Mutating a nanobody against Buchnera aphidicola beta-hydroxyacyl-ACP dehydratase

The target, beta-hydroxyacyl-ACP dehydratase from Buchnera aphidicola: MENFVTKNKKNIIKNDVLSLLPHKYPFIFIDKIIYCNNKNYIQTLKNVSLNDLFMHSHFVNNPIFPGVHILEVMSQSAYILLKKILLCDSTIFFPLVKIQNAIFKRCVYPGDQMIINTFLKFQRHGLFSFQSIVLIKSKVIAKALIFLMHKN

The starting nanobody: EVQLVESGGGLVRAGGSLRLSCAASLRTDEFSQMTFGWFRQDPGKEREFVAAIPRIGGDTSYPDSVKGRFTISKDNARNAVYLQMNNLKPEDTAVYYCAVGAIFSRSAGDYDYWGQGTQVTVSS

A model of the two together, with the target as the first chain:
């Protein structure tokens, strides 16, 4: 594990979040790739700030990071994993086409750090299925199945 | 709010073996998502990394000082982590701590919760 990280230091800039996601700032939620095995698993990080909540206009007197934005965090993590698996150029696009079995166990607040574990489950006919699980302080706070599809 | 309880420490002669256990107060579905580590500490010193096991099947990690002698393992069904320590040396004497986090790491700062520790003493 540590040798993989050391061996790939020079390649980190090439594979950073900004170069792998089609989104533009500030709609990129993923802050960092912690680990990726380039086959079927990625771990990413999102720090939740008060500015995230203001930009998305959610509950003013109870600032909670919305569940739909947690799903977007999961989707962006899956997208990054898919780009790393396929090593395709930035013009190839994989829109989110389906979400299944979304469960939100705990609220997410400003100051929380989300760790997102995302696993490729299967692929067929350009459809890619991912299990995504979100943790805060070693507790599962959300999970869902994320489906991305190849589009020219 | 996660509690970790180490057990299995004690006194052993050099060359002997011990098996440490760490019980975690996590649900089985949470436990299966976690990275666990073992650290050890002499009085007055910083905690030293001993072993880590990632959430999903990858290489476990050890420093050169224990590599080949110590083995970390994880039993998701029992919510327990183990450290098998073989060919123990007097310099292995320390308080051993179990730790849990979401990130696979050799760094103590990446772990969220810690046990109270169990004493291991290796006599000459």
């Amino acid at each position: 594990m540590e040798n993989f990280v050391t061996k790939n230091k020079k390649n980190i800039i090439k594979n950073d979040v900004l170069s792998l996601l089609p989104h533009k700032y500030p709609f990129i939620f993923i802050d960092k790739i912690i680990y990726c095995n380039n086959k079927n698993y990625i771990q990413t990080l999102k720090n939740v700030s008060l500015n995230d909540l203001f930009m998305h206009s959610h509950f003013v007197n109870n600032p909670i990071f919305p569940g739909v934005h947690i799903l977007e965090v999961m989707s962006q993590s899956a997208y990054i994993l898919l780009k790393k698996i396929l090593l395709c150029d930035s013009t190839i696009f994989f829109p989110l086409v389906k979400i299944q079995n979304a469960i939100f166990k705990r609220c997410v607040y400003p100051g929380d750090q989300m760790i997102i574990n995302t696993f490729l489950k299967f692929q067929r006919h350009g459809l890619f299925s991912f299990q995504s699980i979100v943790l805060i302080k070693s507790k599962v706070i959300a999970k869902a199945l994320i489906f991305l599809m190849h589009k020219n | 709010e996660v509690q970790l309880v180490e057990s299995g420490g004690g006194l052993v002669r050099a060359g002997g073996s011990l098996r440490l256990s760490c019980a975690a107060s996590l649900r089985t579905d949470e436990f299966s998502q976690m990275t666990f580590g073992w650290f050890r500490q002499d009085p007055g010193k910083e905690r030293e990394f001993v072993a880590a096991i990632p959430r999903i099947g990858g290489d476990t990690s050890y420093p050169d000082s224990v590599k080949g002698r110590f083995t970390i393992s994880k039993d998701n069904a029992r919510n327990a982590v183990y450290l098998q320590m073989n060919n123990l040396k007097p310099e292995d004497t320390a308080v051993y701590y179990c730790a849990v986090g979401a990130i696979f790491s050799r760094s103590a700062g990446d772990y969220d919760y810690w046990g109270q520790g169990t004493q291991v003493t290796v006599s000459s």

The site lay mostly on the target's strands, with hydrophobic Ile34, Ile115, Ile133 and Leu135, aromatic Tyr35, Tyr41 and Phe119, and polar Gln43. Lys105, Lys143 and a loop carrying Lys137 and Ser138 bordered it. Numbering is sequential along each chain rather than by an antibody scheme.

Every structure and outcome here was computed, and none was measured in an assay. Each mutant was built on and compared with the reference, the best design up to that point.

The first mutant changed Arg55 to Leu, Gly101 to His and Arg106 to Gly. Arg55 had rested on target Phe119, Gly101 had grazed target Ser138, and Arg106 had no steady partner. Set against the reference, predicted affinity came out behind. No reliable pose emerged, so contacts could not explain the loss, though histidine may need more room than glycine left.

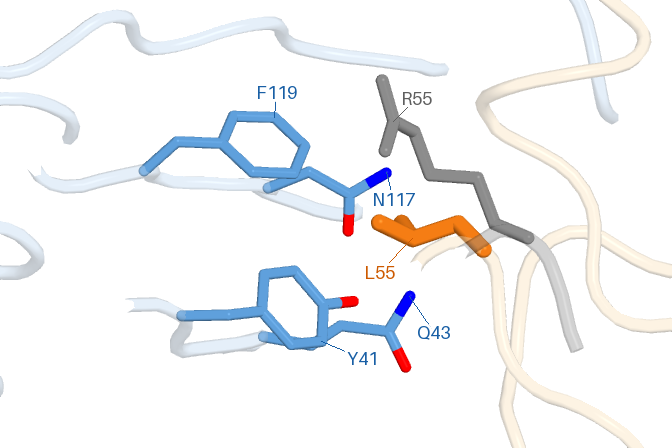
Arg55 to Leu near target Tyr41 and Phe119, with the old side chain gray, the new one orange and target residues blue. Dashes in these pictures mark polar contacts in a single prediction; only those that persist from model to model count as bonds in the text.

Next came Arg55 to Ile and Ile103 to Arg, replacing residues that touched target Phe119 and target Ile34 and Ile115, respectively. Predicted affinity increased, and this mutant became the reference. Ile55 had no steady contact, while Arg103 lay against target Ile34 despite the like charge of nearby Lys32. The binder's Gln33 gained a backbone hydrogen bond to target Asn117, and its Asp59 settled against target Tyr35. Arginine's long hydrocarbon stem may preserve packing, but neither mutation was tested alone.

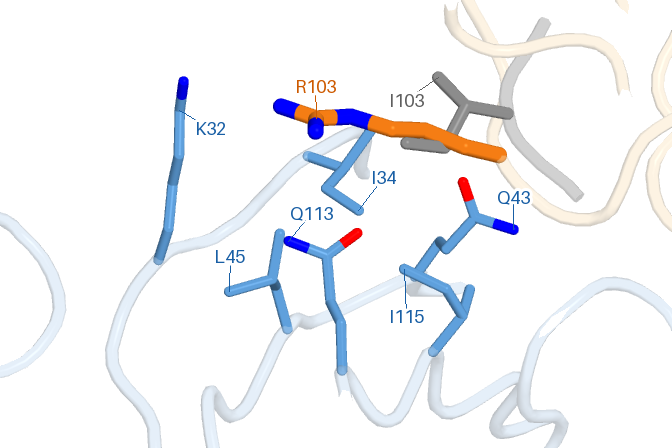
Ile103 to Arg among target Lys32, Ile34, Leu45 and Ile115.

Asp59, hydrogen-bonded to target Tyr35, then became Tyr, while Gly101, beside target Ser138, became Leu. Modelled binding deteriorated sharply versus the reference. The complex could not be placed with confidence. Losing the carboxylate or crowding the glycine's position could each have been responsible.

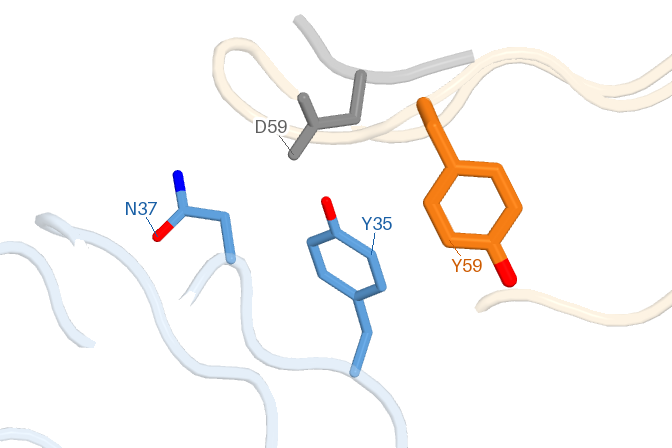
Asp59 to Tyr beside target Tyr35 and Asn37.

Another mutant combined Val100 to Tyr, Phe104 to Tyr and Tyr113 to Phe. Phe104 had leaned on target Tyr35 and made a backbone hydrogen bond to target Gln43; the other two only brushed the target's Ser138 loop. Predicted affinity came out even, and the reference stayed. Although the pose shifted, Tyr104 kept both interactions, probably because ring and backbone were preserved. Phe113 now rested on target Ser138, which Tyr100 scarcely reached.

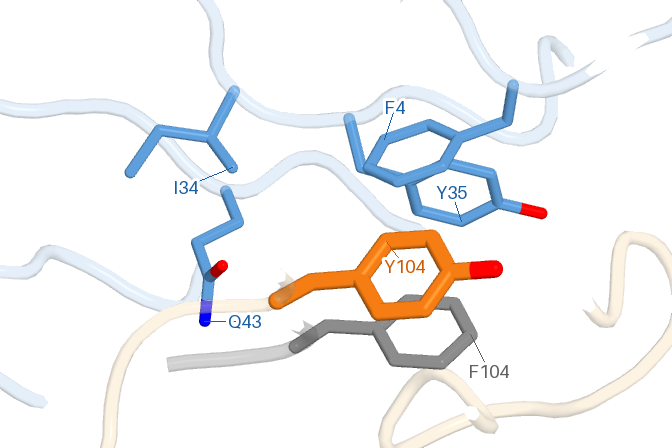
Phe104 to Tyr near target Ile34, Tyr35 and Gln43.

Met34 to His, Ile56 to Tyr and Phe104 to Asp were tried together. The old side chains had covered target Leu135 and Ser138, Tyr41 and Phe119, and Tyr35, respectively. Computed affinity decreased greatly, and no dependable pose remained. Putting a charge where a ring had met target Tyr35 was one plausible cause among three.

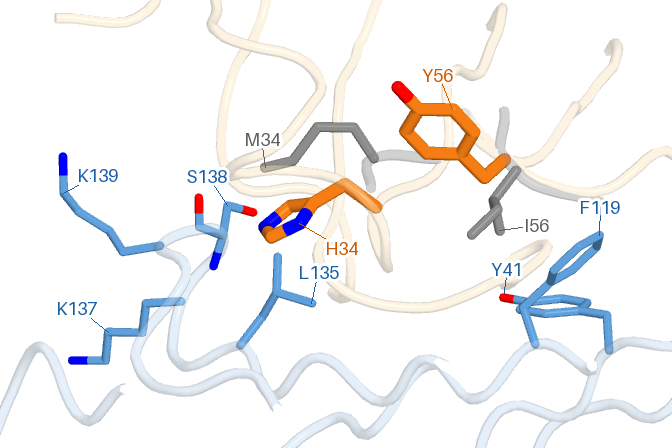
Ile56 to Tyr and Met34 to His, laid onto the earlier pose, with target Tyr41, Phe119, Leu135 and Ser138.

The next mutations were Asp59 to Ser, Ala102 to Ile and Asp112 to Tyr. Asp59 had bonded to target Tyr35. Ala102 had sat on target Ile115 and Leu135, with backbone hydrogen bonds to Gln43 and Ser138, while Asp112 had touched target Lys137 and bonded to Ser138. Predicted binding fell far below the reference, without a trustworthy pose. All three polar anchoring points were potentially disturbed, so the cause remained open.

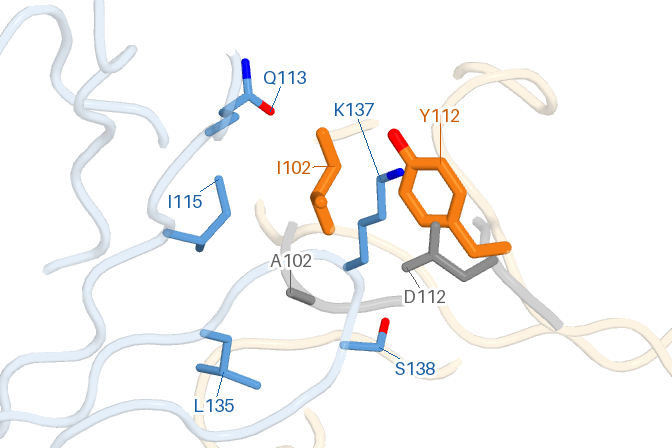
Ala102 to Ile and Asp112 to Tyr, laid onto the earlier pose, with target Ile115, Leu135, Lys137 and Ser138.

Ala102 to Leu and Asp112 to Glu revisited the residues over the target's Ile115, Leu135 and Ser138 loop. Predicted affinity came out behind the reference. Leu102 kept its hydrophobic partners and reached target Lys137, but the pose shifted, Glu112 lost steady contact, and both hydrogen bonds to target Ser138 disappeared. The longer side chains may have displaced the binder from a close fit.

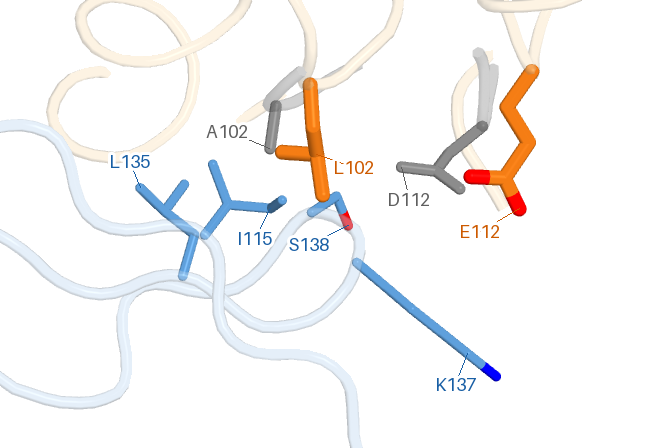
Ala102 to Leu and Asp112 to Glu near target Ile115, Leu135, Lys137 and Ser138.

Phe104 to Tyr and Tyr113 to Phe were then paired, at the contact with target Tyr35 and Gln43 and at the fringe of the target's Ser138 loop. Predicted affinity was maintained, and the reference was unchanged. Tyr104 reproduced the old contacts, and Phe113 only skimmed target Ser138. Since the earlier mutant that also carried Tyr100 fared alike, that mutation apparently mattered little here.

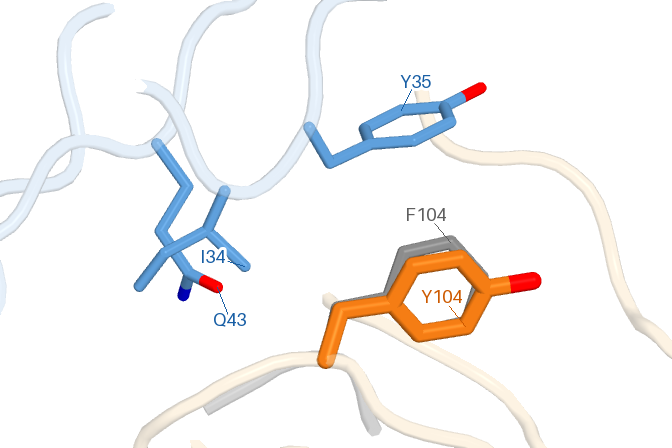
Phe104 to Tyr with target Ile34, Tyr35 and Gln43.

Ile56 to Asp, Gly57 to Phe and Asp112 to Leu followed. Ile56 had lain on target Tyr41 and Phe119, Gly57 had grazed Tyr41, and Asp112 had met target Lys137 and Ser138. Modelled binding held steady, so these were not carried forward. Asp56 made no lasting contact, but Phe57 reached target Tyr35 and Tyr41, perhaps compensating. Leu112 still touched target Lys137 without bonding to Ser138, suggesting that this bond was dispensable.

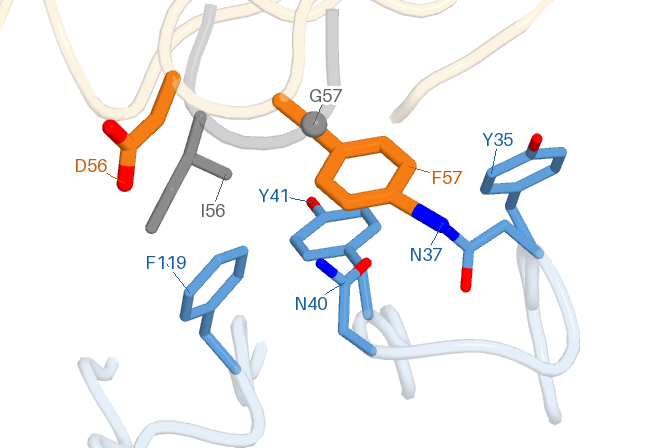
Gly57 to Phe and Ile56 to Asp near target Tyr35, Tyr41 and Phe119.

The next mutant carried Met34 to Ser, Ile56 to Val and Gly57 to Val. Met34 had touched target Leu135 and Ser138, Ile56 target Tyr41 and Phe119, and Gly57, faintly, Tyr41. Predicted affinity came out ahead, making this the reference. Val56 took target Phe119 and Val57 took Tyr41, while Ser34 hardly reached the target. The binder's Asp29 and Glu30 gained salt bridges to target Lys105 and Lys139. Two compact hydrophobic residues may suit the aromatic patch, although their contribution was not isolated.

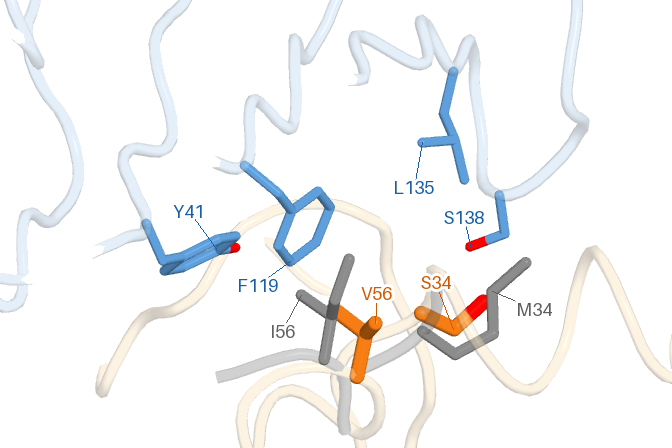
Ile56 to Val and Met34 to Ser with target Tyr41, Phe119, Leu135 and Ser138.

Gly101 to Tyr and Phe104 to Arg replaced a glancing contact with target Ser138 and the ring against target Tyr35. Computed affinity decreased steeply, with no credible pose. This echoed the earlier mutants with bulk at 101 or charge at 104, and either could have sufficed.

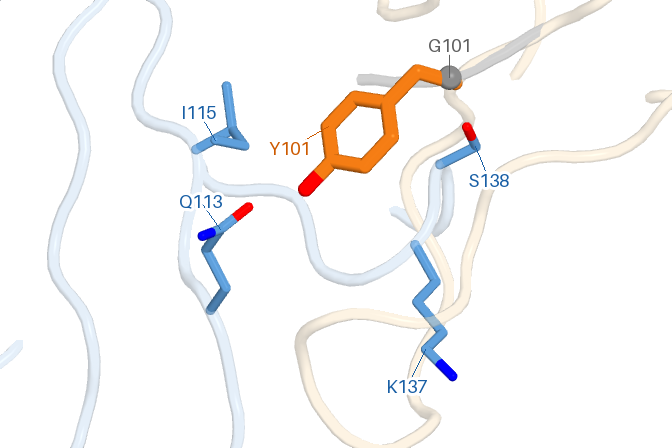
Gly101 to Tyr, laid onto the earlier pose, near target Ile115, Lys137 and Ser138.

Gly101 to Ser, Arg103 to Val and Asp112 to Ile came next. Gly101 had skirted target Ser138, Arg103 had spanned target Ile34 and Leu45 near Lys32, and Asp112 had touched target Lys137. Predicted binding deteriorated versus the reference. Ser101 and Ile112 kept similar contacts, and Val103 met target Ile34 and Ile115. However, Leu45 was no longer reached, and the binder's Ala102 left target Leu135. Arginine's reach may have outweighed its awkward charge.

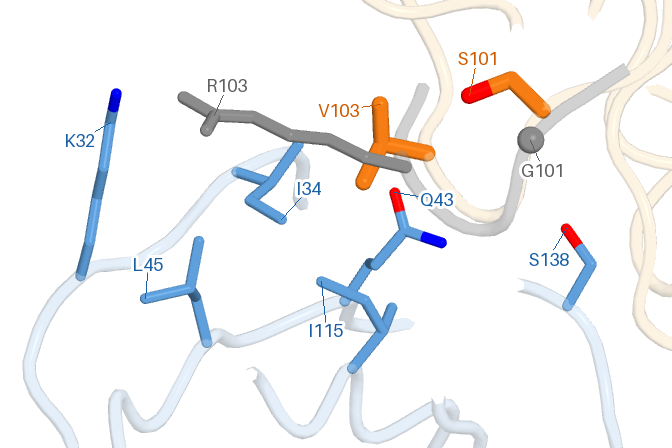
Arg103 to Val and Gly101 to Ser near target Lys32, Ile34, Leu45, Ile115 and Ser138.

Arg27 to Tyr, Arg103 to Thr and Tyr113 to Phe were then combined. Arg27 had sat near the like-charged target Lys105 and Arg106, Arg103 on target Ile34 and Leu45, and Tyr113 at the edge of the target's Ser138 loop. Predicted affinity came out behind the reference. Tyr27 found no steady partner, Phe113 remained peripheral, and Thr103 touched only target Ile115. The binder's Ala102 again left target Leu135, suggesting that a short residue at 103 seats this loop less well.

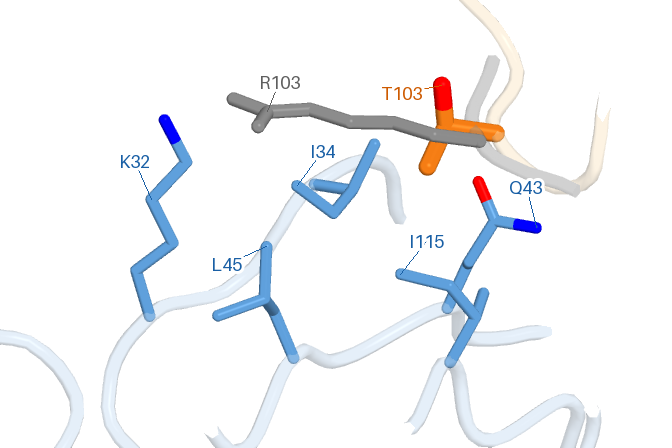
Arg103 to Thr among target Lys32, Ile34, Leu45 and Ile115.

Another mutant changed Asp29 to Glu, Ser34 back to Met and Arg106 to Lys. Asp29 had formed a salt bridge with target Lys105, Ser34 had brushed target Ser138, and Arg106 had no steady contact. Predicted affinity increased, and this became the reference. Glu29 bridged target Lys105 and Lys143 and rested on Val140, plausibly thanks to its extra methylene. Met34 lay against target Ser138, Lys106 stayed free, and Asp59 added a hydrogen bond to target Asn37. The gain belonged to the three mutations jointly.

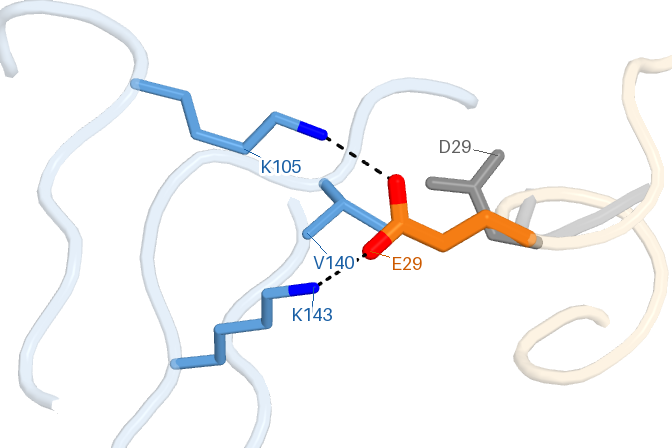
Asp29 to Glu near target Lys105, Val140 and Lys143.

Glu29 to Asp and Asp59 to Gly altered the partner of target Lys105, Lys143 and Val140 and the partner of target Tyr35 and Asn37. Modelled binding deteriorated greatly versus the reference. Neither new residue held a steady contact. Because earlier references had managed with Asp29, losing Asp59 may have been the heavier blow.

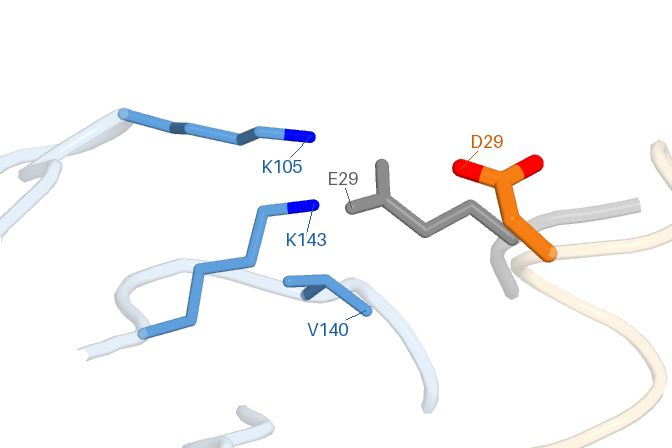
Glu29 to Asp with target Lys105, Val140 and Lys143.

Leu26 to Arg, Glu29 to Thr and Asp59 to Glu were also tried. Leu26 had grazed target Ser138, Glu29 had paired with target Lys105 and Lys143, and Asp59 had bonded to target Tyr35 and Asn37. Predicted affinity came out far behind the reference. Arg26 and Thr29 lacked steady contacts, while Glu59 touched target Tyr35 but lost both hydrogen bonds. Threonine could not form the salt bridges, and at 59 the right charge apparently needed the right length too.

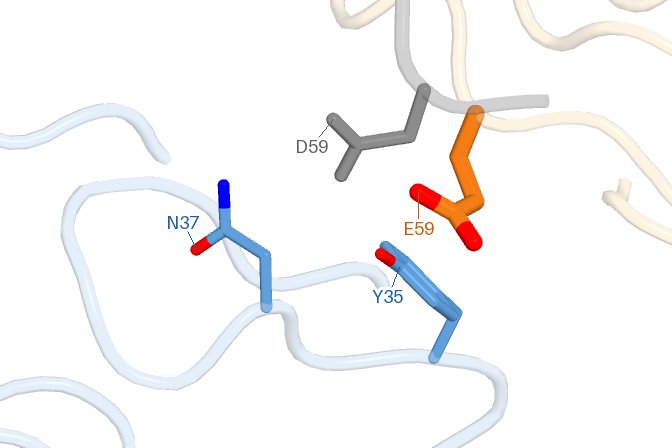
Asp59 to Glu beside target Tyr35 and Asn37.

The best design overall carried Asp29 to Glu, Arg55 to Ile, Ile56 to Val, Gly57 to Val, Ile103 to Arg and Arg106 to Lys, with Met34 restored. It was predicted to bind far better than the start, through a confidently modelled interface.

Its sequence: EVQLVESGGGLVRAGGSLRLSCAASLRTEEFSQMTFGWFRQDPGKEREFVAAIPIVVGDTSYPDSVKGRFTISKDNARNAVYLQMNNLKPEDTAVYYCAVGARFSKSAGDYDYWGQGTQVTVSS

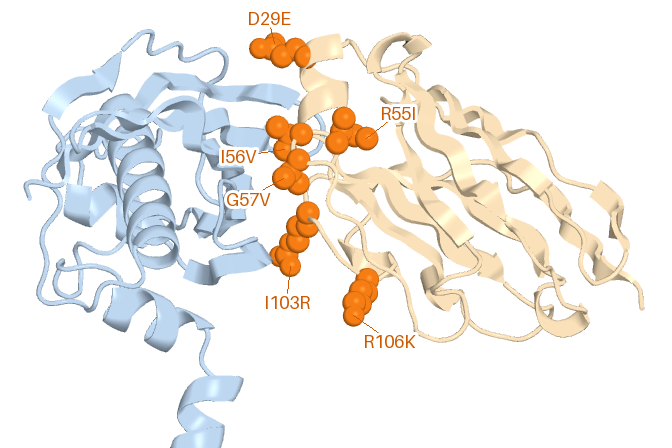
The whole final complex, with the target pale blue, the binder pale orange and side chains that differ from the start as orange spheres.

For this target, the predictions favored acidic anchors of particular lengths: Glu29 reaching target Lys105 and Lys143, and Asp59 bonding to target Tyr35 and Asn37. They favored compact hydrophobic residues at 56 and 57 over target Tyr41 and Phe119, with Gln33 bonding to target Asn117 and covering Ile133 and Leu135. In the third binding loop, they favored Gly101, a small Ala102 on target Ile115 and Leu135, a long Arg103 over target Ile34, and Phe or Tyr at 104 against target Tyr35. The backbones of 102 and 104 both bonded to target Gln43.

The changes to avoid were replacing Asp59, enlarging 101 or 102, shortening 103 or putting a charge at 104. Each accompanied a predicted loss whenever it was tried, though always alongside other mutations, so these lessons remain inferences.